Engineer: The target is an archaeal nucleotidyltransferase domain protein: MFVVAVAYVKTIAQFKDRLVKEFEDWIESIVLYGSVAKNKTHRNSDIDILLVTRDNDKRLYDKISKIRTKIDLENNTLTSLVHMSSEELERYIKLGSPFVKSVAEEGVILYDSGIFKKFRESLVIKG

The starting nanobody, numbered sequentially along its chain, is: EVQLVESGGGLVQAGGSLRLSCVASGIALRYYILAWYRQPPGNERDWVATIVGAETGYADSVKGRFTVSRDNAKNTLYLQMNSLEPEDTATYYCWDLAHDIWGQGTLVTVSS

A model of the two together, with the target as the first chain:
Amino acid sequence: MFVVAVAYVKTIAQFKDRLVKEFEDWIESIVLYGSVAKNKTHRNSDIDILLVTRDNDKRLYDKISKIRTKIDLENNTLTSLVHMSSEELERYIKLGSPFVKSVAEEGVILYDSGIFKKFRESLVIKG
Amino acid sequence: EVQLVESGGGLVQAGGSLRLSCVASGIALRYYILAWYRQPPGNERDWVATIVGAETGYADSVKGRFTVSRDNAKNTLYLQMNSLEPEDTATYYCWDLAHDIWGQGTLVTVSS
């Protein structure tokens, strides 16, 4: 179970709203996954997001990364983005990625065109 | 299609209690960020409480009096309101961050 302080919900909402408004045709899913407590040695971020997109367009990703940085500065937060295309997500599913399984089981959905719901359902069948 | 339906509002005397419900369809609530807002007569919507996973947060004006909770088996979000004050009079809405969808609202009137 992810632990997310309510103070970060404003940043999360701003980020999701901005991304969906500007990149709806490209974004497949935005999923919040989180660090457990402040003492997590592998991560220093307050907000951890998996961004799934239709493809790997670097121009669009760079625009999203700048939006992330601007919102983080405004709210004094630190957001980590992990990015993959829908094709890469499908490949990681087939490979049994521990990271992708963890996000599917415990992630909080900020936006989904349907791809992440289908992925989550496939893991239940295998369980 | 995602739908949220609030219920449980009504007329109550100051000092009383009410429990509001928000029944969701089209999503499993456990995977989403959910919140209660309220709109007092003639005013804008104000944030009341948020639930994210196991974490909850409250507006200062309701801390210690209101409790947000979720029943995943019934796919229902609750707001337990105790020690109600006339200032709590408002239409209460549940909201889903991911879909930016609001319920139709349920009216709470607190008489003095």

Analyst: Every structure here is a prediction, and each verdict on binding is computed from those structures rather than measured.

Engineer: The first mutant is R30T, in the binder's CDR1. R30 only grazes the target's E105. What happens?

Analyst: It gives a large predicted loss, with no reliable binding pose. Arginine may offer a favorable charge near E105, but so faint a contact doesn't explain the size of the drop.

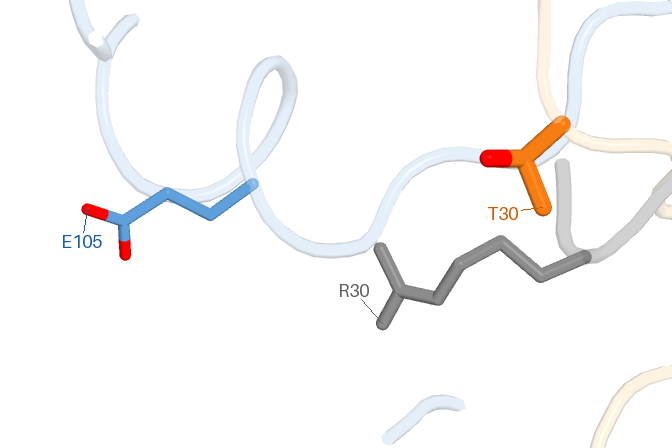
R30T is overlaid on the parent's pose near target E105, with the old side chain gray, the new one orange and the target blue. Each close-up shows one of several predicted models, with close polar atoms joined by dashes; the text counts only contacts that most of the models share.

Engineer: What about Y31A? In CDR1, Y31 lies against target R120, and its backbone hydrogen-bonds to the backbone of target I109.

Analyst: The predicted loss is large, and the binder can't be placed with confidence. Alanine retains the backbone groups, so the missing ring probably matters, perhaps by holding the loop against the target's strand.

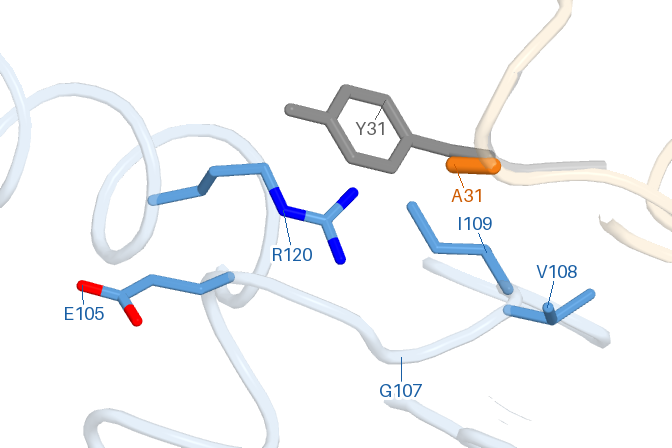
Y31A is overlaid on the parent's pose beside target I109 and R120.

Engineer: Next door, the binder's Y32 rests on target I109. How does Y32F fare?

Analyst: It brings a large predicted loss and an uncertain pose. Only the hydroxyl is removed, and the contact with I109 doesn't reveal why that should count for so much.

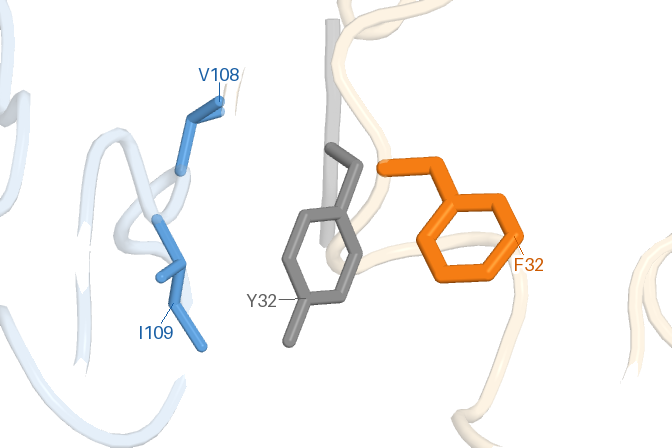
Y32F is overlaid on the parent's pose beside target V108 and I109.

Engineer: And Y32Q, which trades that ring on I109 for an amide?

Analyst: No dependable pose emerges, and the predicted loss is large. Glutamine can hydrogen-bond but lacks a broad face for packing, so polarity alone seems insufficient.

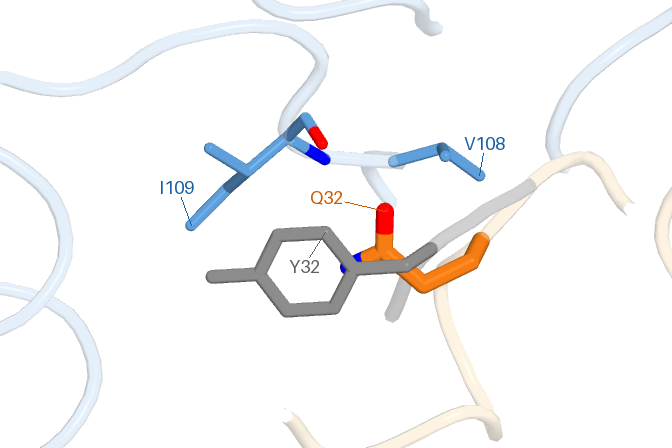
Y32Q is shown with target V108 and I109.

Engineer: Now take R30K, Y32W, A54V and A98V together. R30 brushes target E105 and Y32 meets I109. A54 in CDR2 has no lasting contact, while A98 in CDR3 sits against target L110.

Analyst: Together they cause a large predicted loss, leaving the pose unresolved. Several side chains grow, so crowding is possible, but no single edit can be blamed.

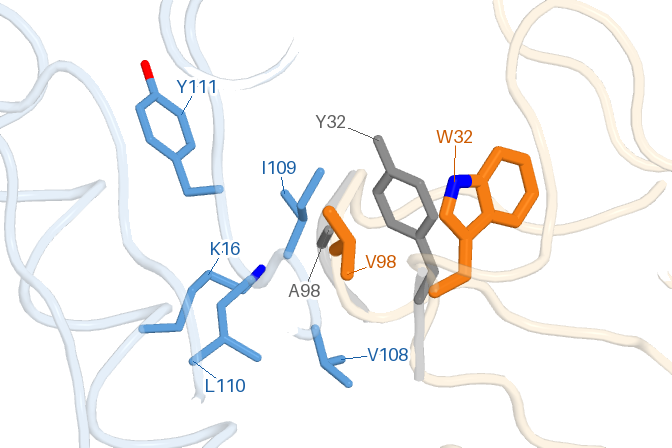
A98V and Y32W are overlaid on the parent's pose near target V108, I109 and L110.

Engineer: What does R30G do, removing the side chain that skims target E105?

Analyst: A large predicted loss follows, again without a trustworthy pose. Like threonine, glycine drops the long, charged side chain. R30 may support the loop's shape, though the contacts don't show this.

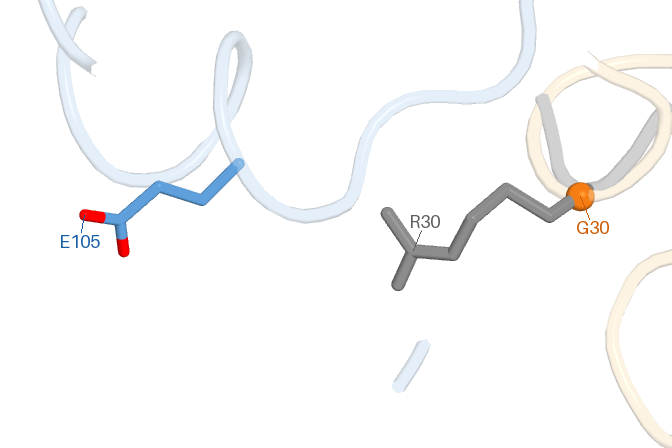
R30G is overlaid on the parent's pose near target E105.

Engineer: Y32D puts an acid where tyrosine meets target I109. How does that compare?

Analyst: It is a large predicted loss, with no convincing placement. A charge is a poor partner for isoleucine, but neutral replacements also fare badly, suggesting a need for tyrosine's particular shape and chemistry. The starting design remains the parent.

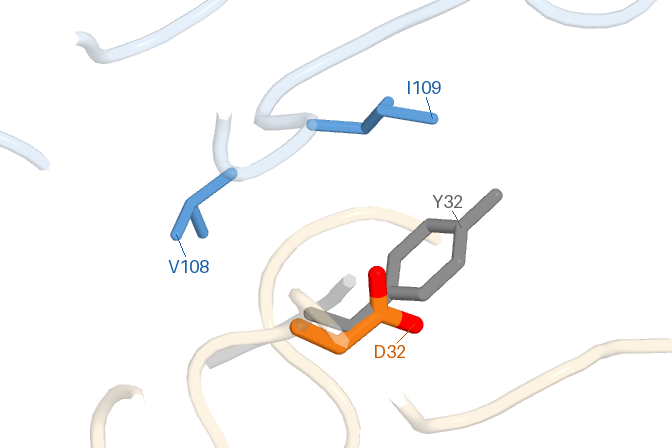
Y32D is overlaid on the parent's pose beside target V108 and I109.

Engineer: In CDR2, G57 makes only glancing contact with target V6. What about G57V?

Analyst: That earns a predicted gain and becomes the parent. V57 nestles against A5 and V6 on the target's N-terminal helix, and the binder's L97 picks up target L110. Valine likely covers a nonpolar patch that glycine leaves open.

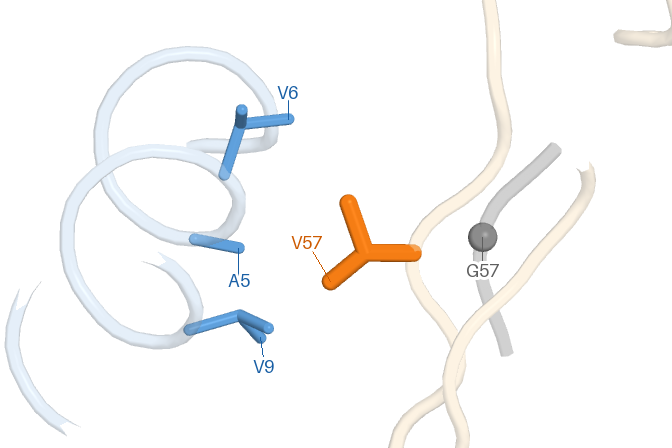
G57V is shown with target A5, V6 and V9.

Engineer: On that parent, what does A98V do by itself? The alanine sits against target L110.

Analyst: The result is a large predicted loss. V98 still meets L110, but the pose moves. The binder's W47 gains target A5 and its E55 hydrogen-bonds to target Y8, while its I33, T50 and V57 lose target L110, V9 and A5, respectively. The branched side chain probably needs more room than this spot offers.

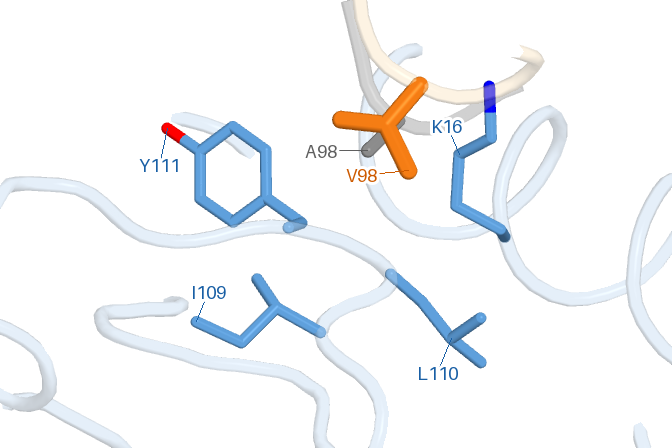
A98V is shown with target K16, I109, L110 and Y111.

Engineer: Also in CDR3, D100 is just within reach of target K16. How about D100Y?

Analyst: This one is a predicted loss. Y100 lies against target D17 and hydrogen-bonds to it. The binder's Y37 and W47 gain target F2 and A5, and its A98 makes a backbone hydrogen bond to K16. However, its T50 and V57 let go of target V9 and A5. That lost packing, or the missing negative charge near K16, may outweigh the additions.

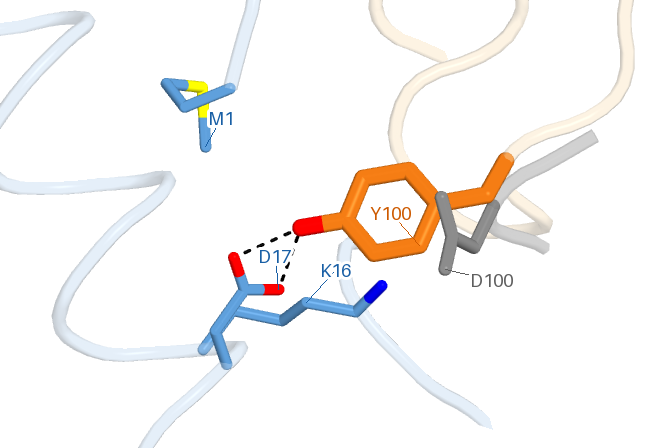
D100Y is shown with target K16 and D17.

Engineer: What if the alanine against target L110 becomes aromatic, with A98F?

Analyst: The predicted loss is large, and no credible pose remains. Along with valine, this suggests that position 98 has little spare space.

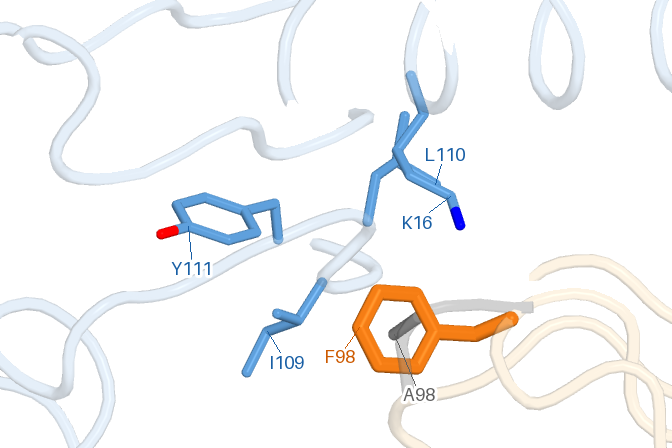
A98F is shown with target K16, I109, L110 and Y111.

Engineer: E55 in CDR2 has no consistent partner on the target. What comes of E55N?

Analyst: A predicted gain makes this mutant the parent, carrying G57V along. N55 lightly touches target V36, N39 and T41. A shorter, neutral amide may suit that helix end and loop better than a charge, though such light contacts leave the reason uncertain.

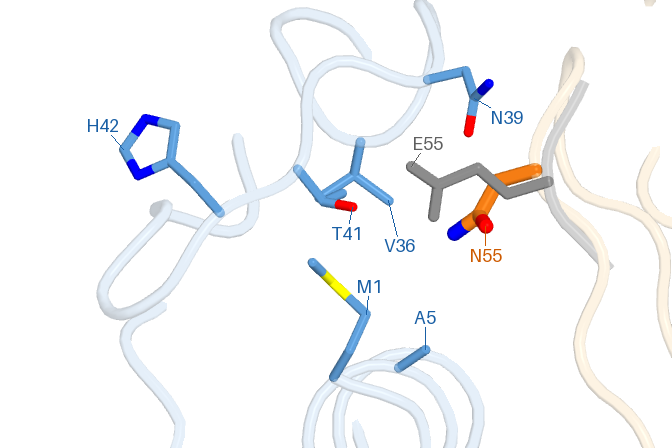
E55N is shown with target V36, N39 and T41.

Engineer: Consider L97M in CDR3. The leucine lies against target A13, K16 and L110, with a backbone hydrogen bond to K16.

Analyst: Here there is a predicted loss. M97 keeps A13 and the hydrogen bond, but no longer packs with K16 or L110. With these neighbors, the more flexible methionine seems to fill the space less well.

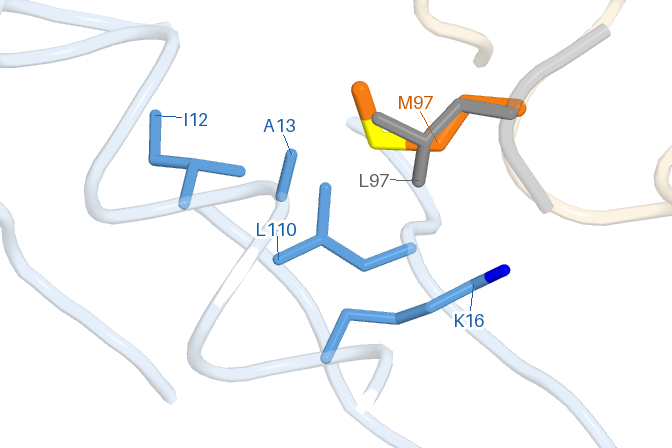
L97M is shown with target I12, A13, K16 and L110.

Engineer: How does G53Y turn out? This CDR2 glycine hardly reaches target A37 and V108.

Analyst: It comes out as a large predicted loss. Y53 spreads over target A37, K38 and N39, but the binder's T50 loses target V9. The ring may prop the loop away, or the turn may need glycine's backbone freedom.

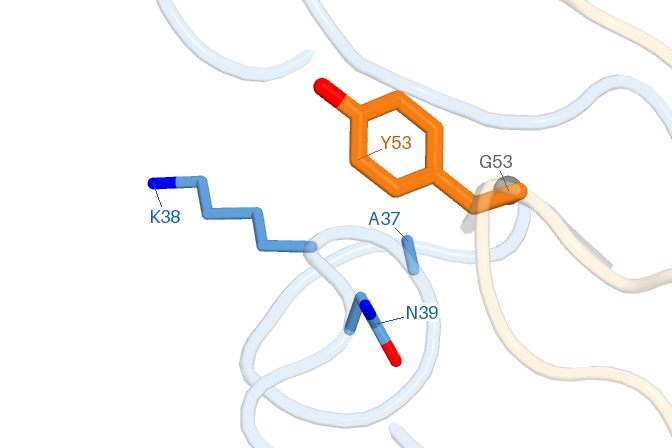
G53Y is shown with target A37, K38 and N39.

Engineer: And V57D, where the binder's valine covers target A5 and V6?

Analyst: Aspartate produces a predicted loss. D57 keeps V6 but gives up A5, although the binder's I33 and L97 both gain target I12. As the comparison with glycine suggests, this patch seems to prefer a nonpolar cover.

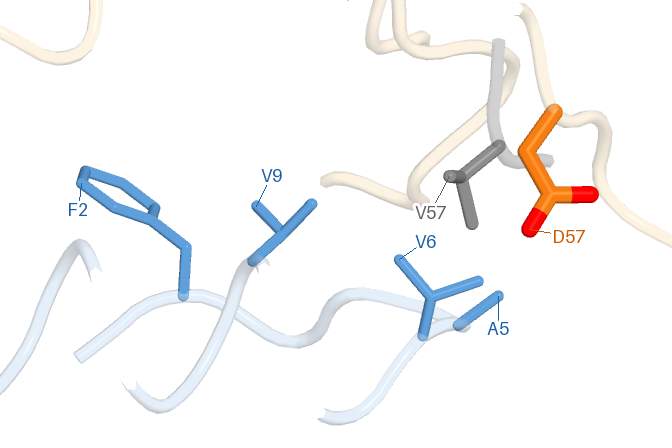
V57D is shown with target A5, V6 and V9.

Engineer: What about I33L, V52I, L97M and D100E combined? I33 in CDR1 contacts target V108 and L110, and V52 in CDR2 skims V9, L32 and V36. L97 meets A13, K16 and L110 and has its backbone bond to K16. D100 has no stable contact in this parent.

Analyst: The combination yields a predicted gain and is kept. L33 retains target L110, while I52 takes over V108. M97 lies against I12, A13, K16 and L110, preserving the backbone bond. The longer E100 forms a salt bridge with K16, though it also approaches the like-charged D17. No edit can be credited individually. Since L97M alone is a predicted loss, methionine's fit probably depends on its neighbors.

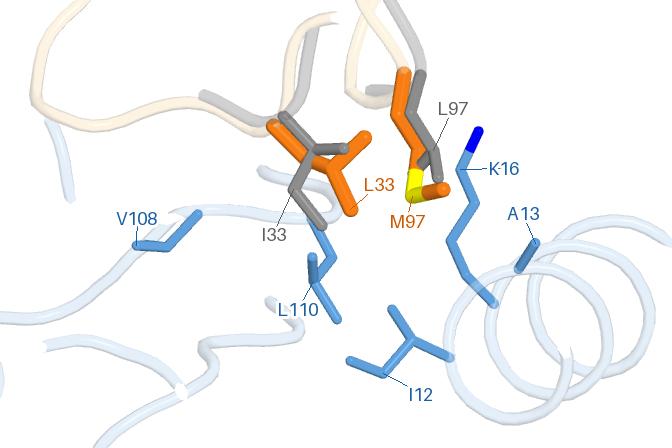
L97M and I33L are shown with target I12, A13, K16, V108 and L110.

Engineer: Which design is best overall?

Analyst: That last mutant, a large predicted gain over the start, with a confidently modelled interface. It carries I33L, V52I, E55N, G57V, L97M and D100E: EVQLVESGGGLVQAGGSLRLSCVASGIALRYYLLAWYRQPPGNERDWVATIIGANTVYADSVKGRFTVSRDNAKNTLYLQMNSLEPEDTATYYCWDMAHEIWGQGTLVTVSS

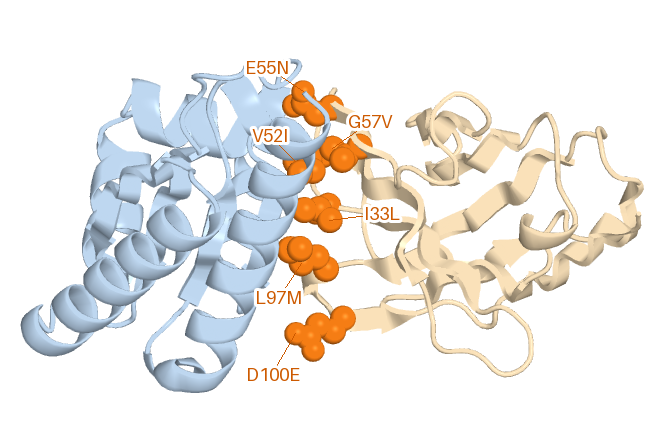
The final complex has the target in pale blue, the binder in pale orange and the side chains that differ from the start as orange spheres.

Engineer: So what does this target want from a binder?

Analyst: The predictions favor keeping the binder's R30, Y31 and Y32, with the tyrosines along target I109 and R120 and a backbone pairing between Y31 and I109. They favor aliphatic side chains at binder positions 33 and 52 over target L110 and V108, and at 57 and 97 along the N-terminal helix, with the binder's T50 staying on target V9.

At the edges, they favor a neutral amide at binder position 55, which in the final model hydrogen-bonds to the target backbone at V36, N39, K40 and T41. A glutamate at 100 that reaches target K16 also fits, though it appears only in combination.

They argue against bulk at the binder's G53 and A98, an acid at 57 and tyrosine at 100. New contacts tend not to pay when existing packing on the target's helix slips away.